# A nanobody against secondary thiamine-phosphate synthase

This site on secondary thiamine-phosphate synthase from Gammaproteobacteria posed a problem of mixed chemistry. A helix ended in a loop that led into a strand, with a second loop alongside. Small nonpolar side chains lay among polar and charged ones, so a binder had to bury what it could without stranding groups that needed hydrogen bonds. All structures here were modeled, and every effect on binding is a prediction drawn from them, not a measurement.

Target: MHSASTVLSLQTRGGQLVEFTTELERWVAQQPITEGLCSVWLRHTSAGLIVCENADPDVQRDLRRYLWDLVPDGDTRFVHTAEGPDDMPAHVRSVLTGCQLSIPIIAGQLQLGTWQGVFVWEFRAQSHRRTLAVSLLGV

Starting nanobody: DVQLQESGGGLVQAGGSLRLSCAASGSVSSFPSMGWWRQAPGKEREFVARIIKRGDIYLADSVKGRFTISIDSAENTLALQMNRLKPEDTAVYYCFAANSRGYWGQGTQVTVSS

Structure prediction before any mutation:
Amino acid sequence: MHSASTVLSLQTRGGQLVEFTTELERWVAQQPITEGLCSVWLRHTSAGLIVCENADPDVQRDLRRYLWDLVPDGDTRFVHTAEGPDDMPAHVRSVLTGCQLSIPIIAGQLQLGTWQGVFVWEFRAQSHRRTLAVSLLGV
Amino acid sequence: DVQLQESGGGLVQAGGSLRLSCAASGSVSSFPSMGWWRQAPGKEREFVARIIKRGDIYLADSVKGRFTISIDSAENTLALQMNRLKPEDTAVYYCFAANSRGYWGQGTQVTVSS
Repeated sequence: MHSASTVLSLQTRGGQLVEFTTELERWVAQQPITEGLCSVWLRHTSAGLIVCENADPDVQRDLRRYLWDLVPDGDTRFVHTAEGPDDMPAHVRSVLTGCQLSIPIIAGQLQLGTWQGVFVWEFRAQSHRRTLAVSLLGV
Repeated sequence: DVQLQESGGGLVQAGGSLRLSCAASGSVSSFPSMGWWRQAPGKEREFVARIIKRGDIYLADSVKGRFTISIDSAENTLALQMNRLKPEDTAVYYCFAANSRGYWGQGTQVTVSS
């Protein structure tokens, strides 16, 4: 049984989808593993962790517009406003998208499809540094 | 059952070159992933290079620009071309192949003298 862990750190800009597919694949390739699971955990409550199509930038533009329309900054329904108009909307977006991925490893390779990238999605208006805990376990 | 056999190790002076080969009892082209790890005395086994069936190549930072990994279909081998060798490259080099199982070779010694 082989196990390994690492932490990835990504710089974000407001609203950005930051792809880390290549970094994750590179790290997994360094592990002498054949079959298993790669777990990714986003250690934040105001950003999201998603699998998304990485070939057409219009998909990402449409997703951004749709999510911000669904959960707009400054929504007056929120009572928690002390941290600015984008704080509670970012938390809602985070709840909707989640903070965890489990990606199978088969024949030494992450099982992402041709069009699948893994992304951190920045839900705040300002730039942040976002951290991911990554673990794998397998044979 | 898959068997892997490394060859091409030996003693070389710093700055020199060696080419390692790994032969498989089946076709090397049938493995989705093959690679090389190494272990120096008193150290843990460390990653050197990996090639994925789709052509993706991964190299450890310490060997980028010096080592090249390839599949030689005519010889049915995985190759590791090692150039500009340094004493810190001294290690036993192990071939690794993966399909639904993982397979290791016996290792071949590479010694780089200063």

Numbering is sequential along each chain and follows no antibody scheme. At the start, the binder's CDR2 lay against target Arg26, Ala29, Gln31, Gly108 and Gln109. Binder framework residues Trp37 and Trp104 rested on target Pro32, and Phe47 on target Gln30. A script chose the changes, applying each step to the current lead, initially this starting design.

1. R50Y/R101H changed two binder arginines. Arg50, in CDR2, had hydrogen-bonded to the backbone of target Ala29, Gln31 and Gly108 and leaned on Ala29, while Arg101, in CDR3, only grazed target Thr34. Per the model, the pair probably impaired recognition severely, and it was dropped. No reliable binding geometry emerged. Losing the Arg50 bonds was the natural suspect, but this step could not separate the two changes.

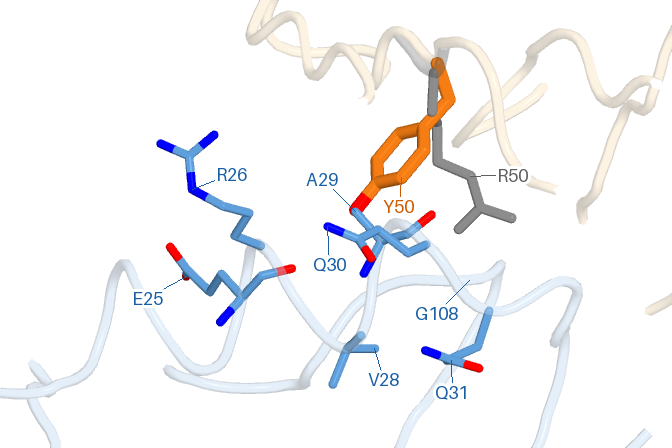
R50Y laid onto the earlier pose near target Ala29, Gln31 and Gly108, with the old side chain gray, the new one orange and target residues blue. Each close-up shows one of several predicted models, with close polar atoms joined by dashes; some don't hold up in repeat predictions, and the text doesn't count them.

2. A98I enlarged a CDR3 residue that had scarcely reached target Thr34 and Ala107. Given this change, the binder was expected to bind better, and the variant became the current lead. Ile98 now packed against both residues. Its branched hydrocarbon presumably filled space that alanine had left between their methyl groups.

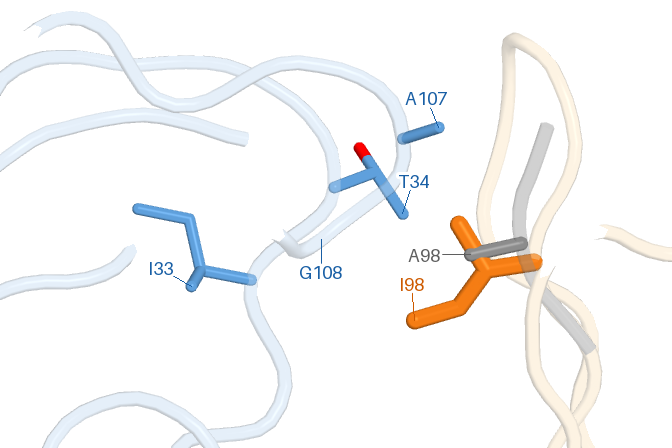
A98I with target Ile33, Thr34, Ala107 and Gly108.

3. P32A/D56T replaced the binder's CDR1 proline, which had rested on target Ala107, and a CDR2 aspartate with no persistent target contact. The pair was likely an improvement to predicted binding, and both changes were carried forward. Ala32 only brushed Ala107, Thr56 remained uninvolved, and binder Arg50 lost its bond to target Gly108. The contacts did not explain the gain, and neither change could be credited alone.

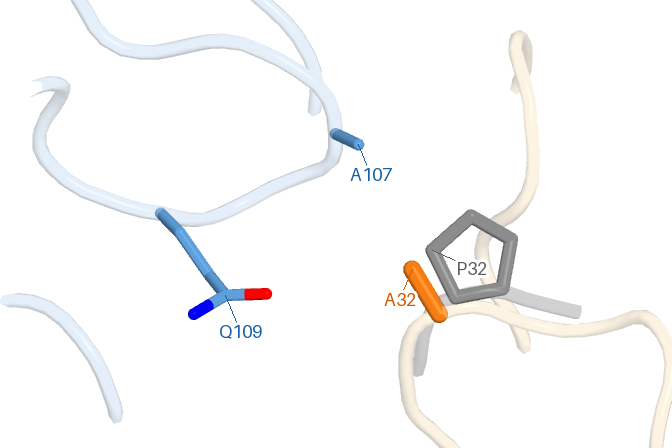
P32A with target Ala107 and Gln109.

4. R50Y, by itself, replaced the CDR2 arginine that still bonded to the backbone of target Ala29 and Gln31 and lay against Ala29. Owing to this change, the predicted complex weakened drastically, and the current lead stood. The model could not place the binder with confidence. Backbone carbonyls at the end of a helix often lack partners, and a flexible, positive guanidinium can serve several at once. Tyrosine, with a single hydroxyl on a rigid ring, probably could not.

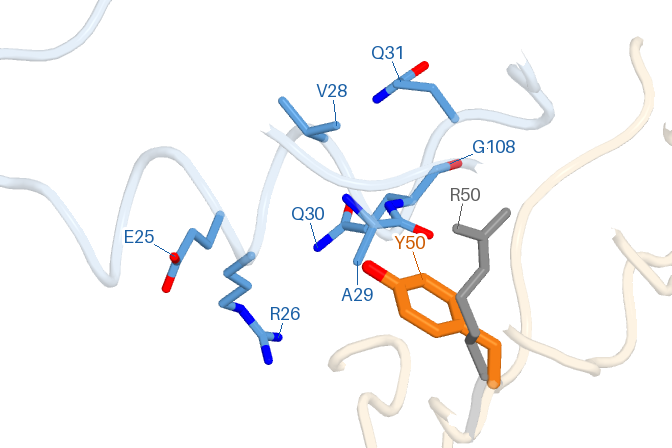
R50Y laid onto the earlier pose near target Ala29, Gln30 and Gln31.

5. S100Q lengthened a CDR3 side chain in marginal contact with target Thr34. The model suggested that recognition stayed about the same, and the change was not kept. Gln100 was just as marginal, so the extra reach apparently found no partner.

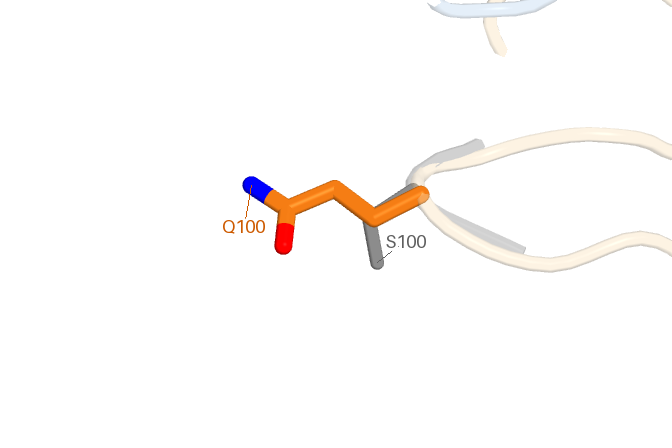
S100Q, with no target residue close enough to be drawn.

6. I98R put a charge on the CDR3 residue packed against target Thr34 and Ala107. With it, the binder would likely bind far worse, so Ile98 stayed. No dependable pose was found. A spot that had rewarded compact hydrocarbon was probably ill suited to a long side chain whose charged tip needs water or polar partners.

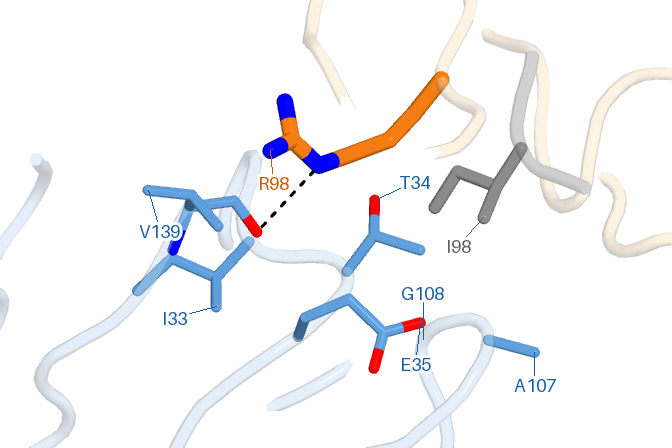
I98R with target Thr34, Glu35 and Ala107.

7. R50Y/I98L altered both the CDR2 hydrogen bonds to target Ala29 and Gln31 and the CDR3 packing on target Thr34 and Ala107. The combination was likely a major setback for predicted binding and was discarded. The binder had no well-defined placement. Since R50Y had done as much alone, this said little about leucine.

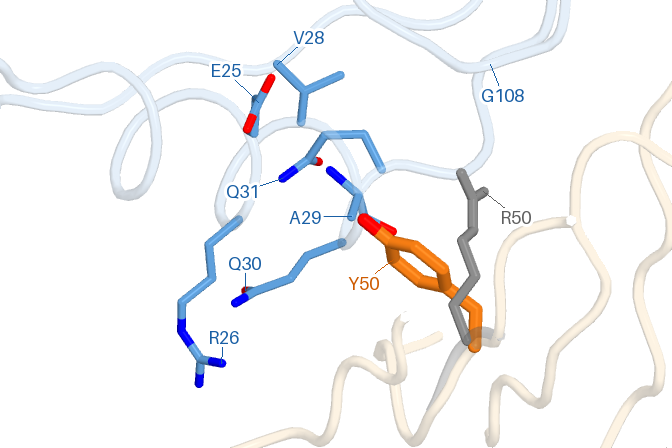
R50Y laid onto the earlier pose beside target Ala29 and Gln31.

8. I52F/I98R changed two binder isoleucines: Ile52 in CDR2, by now barely reaching target Gln109, and Ile98, seated on target Thr34 and Ala107. With both changes the modeled complex weakened sharply, and neither was kept. The pose was unresolved. I98R was enough to account for that, leaving the worth of phenylalanine open.

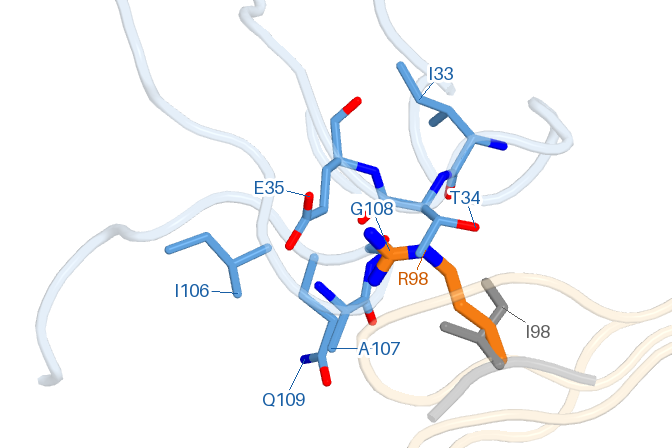
I98R laid onto the earlier pose near target Thr34, Ala107 and Gln109.

9. I52F/N99Y placed rings where CDR2 Ile52 had skimmed target Gln109 and CDR3 Asn99 had skimmed target Ala107. Per the model, the pair probably enhanced recognition, and it became the current lead. Phe52 spread over target Ala29, Gly108 and Gln109, whereas Tyr99 held no lasting contact. Binder Trp37 gained a hydrogen bond to the backbone of target Gln30, and binder Arg50 stopped packing on Ala29. A flat ring suits the exposed surface around a glycine, making Phe52 the more plausible contributor, though neither change was tested alone.

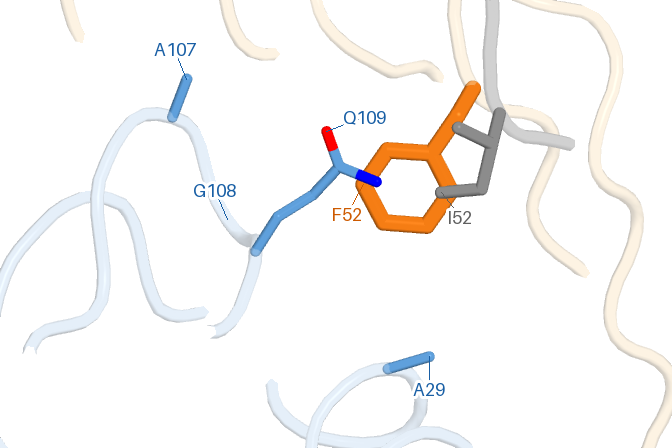
I52F with target Ala29, Ala107, Gly108 and Gln109.

10. F96Y/I98L made two conservative changes in CDR3, where Phe96 lay on target Pro32 and Ile98 on target Thr34 and Ala107. So altered, the binder was expected to bind worse, and the current lead was retained. Both new side chains kept those partners, but the backbone hydrogen bond from binder Gly102 to Thr34 disappeared. A small shift of the loop may have been responsible, and either change could have caused it.

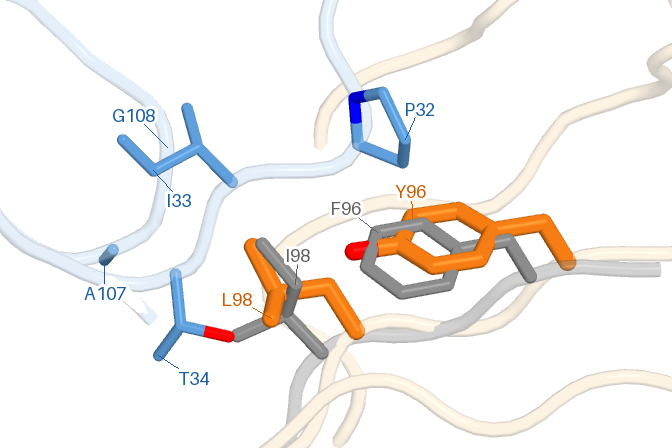
F96Y/I98L with target Pro32, Thr34 and Ala107.

11. R50Y/F52Y changed two CDR2 residues: Arg50, bonded to the backbone of target Ala29 and Gln31, and Phe52, covering target Ala29, Gly108 and Gln109. The model marked this as a likely severe setback, and it was set aside. No convincing pose remained. Removing Arg50 was sufficient explanation, so the added hydroxyl at position 52 could not be judged.

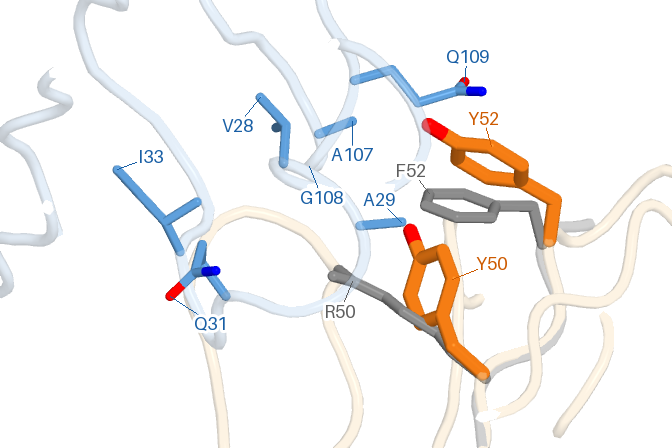
R50Y/F52Y laid onto the earlier pose near target Ala29, Gln31, Gly108 and Gln109.

12. A32S added a hydroxyl to the CDR1 residue that lightly touched target Ala107. The predicted complex held about as before, and alanine was retained. Ser32 made the same faint contact, suggesting that this peripheral position had little preference between the two small residues.

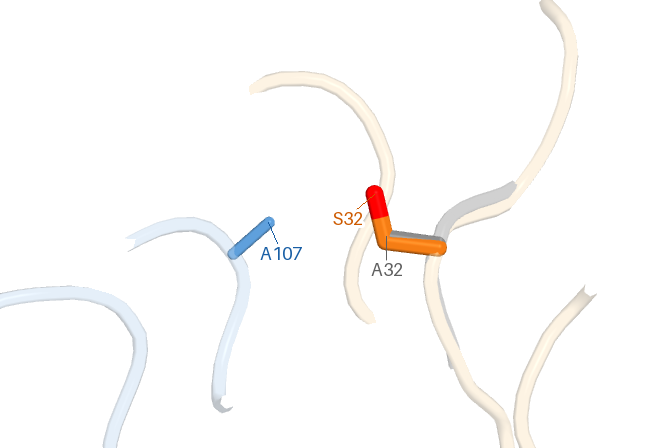
A32S beside target Ala107.

13. L59F replaced a CDR2 leucine whose backbone hydrogen-bonded to target Arg26. According to the model, recognition was probably left intact, and the current lead did not change. Phe59 only grazed Arg26, and the bond was no longer seen. Evidently that bond mattered little, or something not visible in the contacts offset its loss.

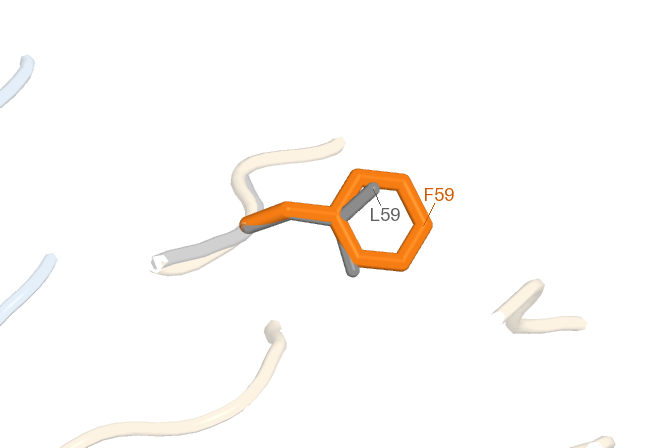
L59F, with no target residue near enough to be drawn.

14. A32Y/G102E enlarged CDR1 Ala32, at the edge of target Ala107, and CDR3 Gly102, whose backbone bonded to target Thr34. Given both, the binder would likely bind much worse, and they were rejected. The model settled on no trustworthy arrangement. Glutamate may have crowded a close backbone approach, but the bulky tyrosine could also have been at fault.

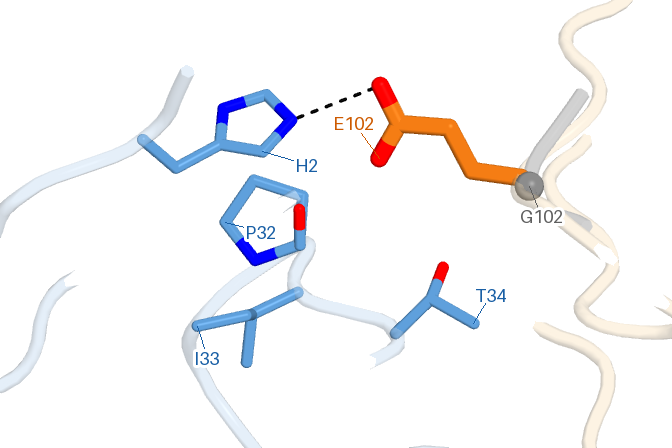
G102E with target Pro32, Ile33 and Thr34.

15. I98L alone moved the branch point of the CDR3 side chain lying on target Thr34 and Ala107. It was likely a setback for predicted affinity, so isoleucine remained. Leu98 touched the same residues, and the contacts offered no explanation. Branching next to the backbone may simply have fitted better. This also meant that the loss in step 10 need not have involved F96Y.

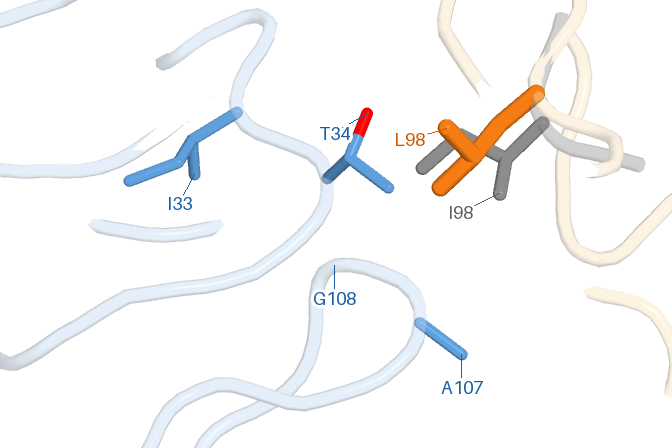
I98L with target Ile33, Thr34, Ala107 and Gly108.

16. I98L/G102L introduced leucine at both CDR3 positions facing target Thr34, where Ile98 had packed on it and on Ala107, and Gly102 had made a backbone bond. Owing to the pair, the computed complex weakened greatly, and it was not adopted. Leu98 kept its partners and Leu102 packed on target Pro32 and Ile33, but the Thr34 bond was gone, as was the bond from binder Trp37 to target Gln30. The loss exceeded that from I98L alone, implicating G102L. Its side chain probably pushed the surfaces out of register, at a cost the new packing could not repay.

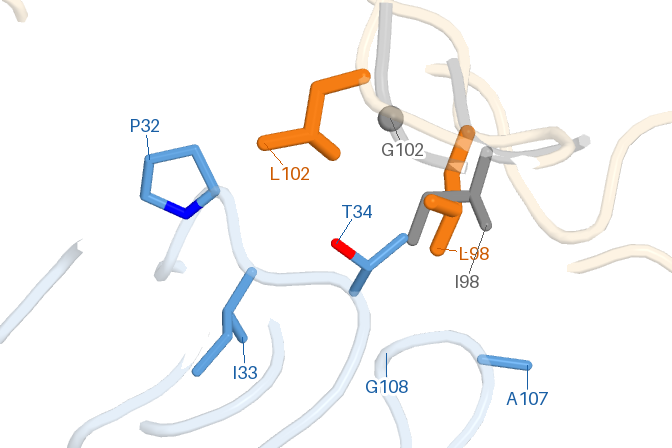
I98L/G102L with target Pro32, Ile33, Thr34 and Ala107.

17. W and N substitutions at these positions, I98W/G102N, again replaced the CDR3 isoleucine on target Thr34 and Ala107 and the glycine bonded to Thr34. Per the model, recognition was probably badly impaired, and the current lead stood. No credible pose was obtained. Tryptophan may have overfilled its space, or asparagine may have obstructed the backbone approach; the two effects were not separable.

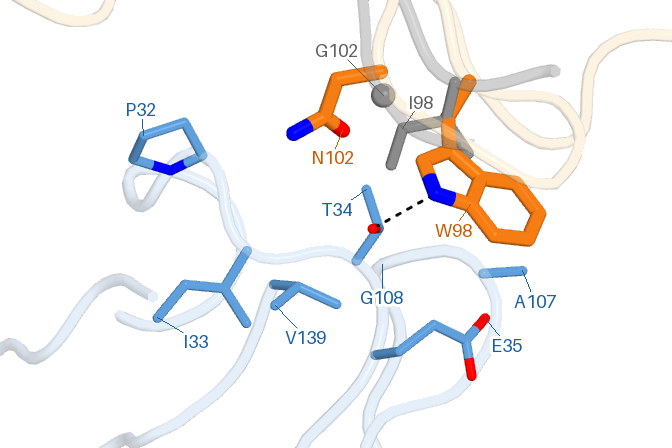
I98W/G102N with target Pro32, Thr34 and Ala107.

The best design overall came from step 9 and carried P32A/I52F/D56T/A98I/N99Y. It was predicted to bind far better than the start, with a confidently modeled interface.

Final nanobody: DVQLQESGGGLVQAGGSLRLSCAASGSVSSFASMGWWRQAPGKEREFVARIFKRGTIYLADSVKGRFTISIDSAENTLALQMNRLKPEDTAVYYCFAIYSRGYWGQGTQVTVSS

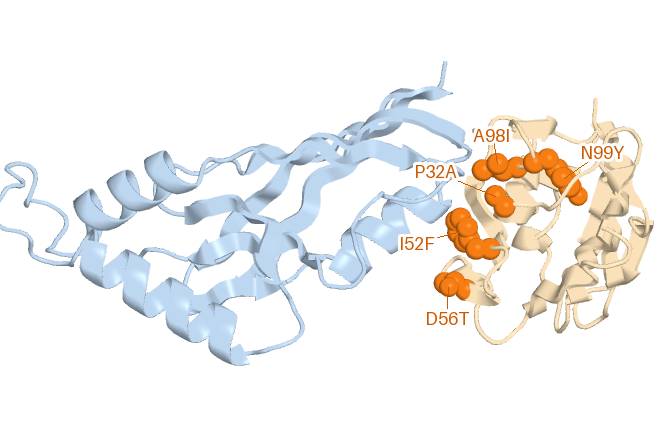
The whole final complex, with the target pale blue, the binder pale orange and side chains that differ from the start as orange spheres.

For this target, the predictions favored backbone hydrogen bonds flanked by closely fitted nonpolar packing. On the binder, that meant arginine at 50 for the backbone of target Ala29 and Gln31, isoleucine at 98 against target Thr34 and Ala107, and glycine at 102 for a backbone bond to Thr34. Phenylalanine at 52 appeared to suit target Ala29, Gly108 and Gln109, although its benefit was seen only together with N99Y.

Binder Trp37, Phe96 and Trp104 surrounded target Pro32, with Trp37 and Phe47 also engaging target Gln30. Binder Tyr58 and Asp61 met target Arg26 through packing and a salt bridge, respectively, while binder Lys64 left a like charge nearby. None of these was varied alone. Binder positions 32, 59 and 100 tolerated serine, phenylalanine and glutamine, respectively, without predicted gain.

The predictions argued against tyrosine at 50, arginine or even the similar leucine at 98, and bulk at 102. They favored filling space around the backbone hydrogen bonds at 50 and 102 while leaving those bonds undisturbed.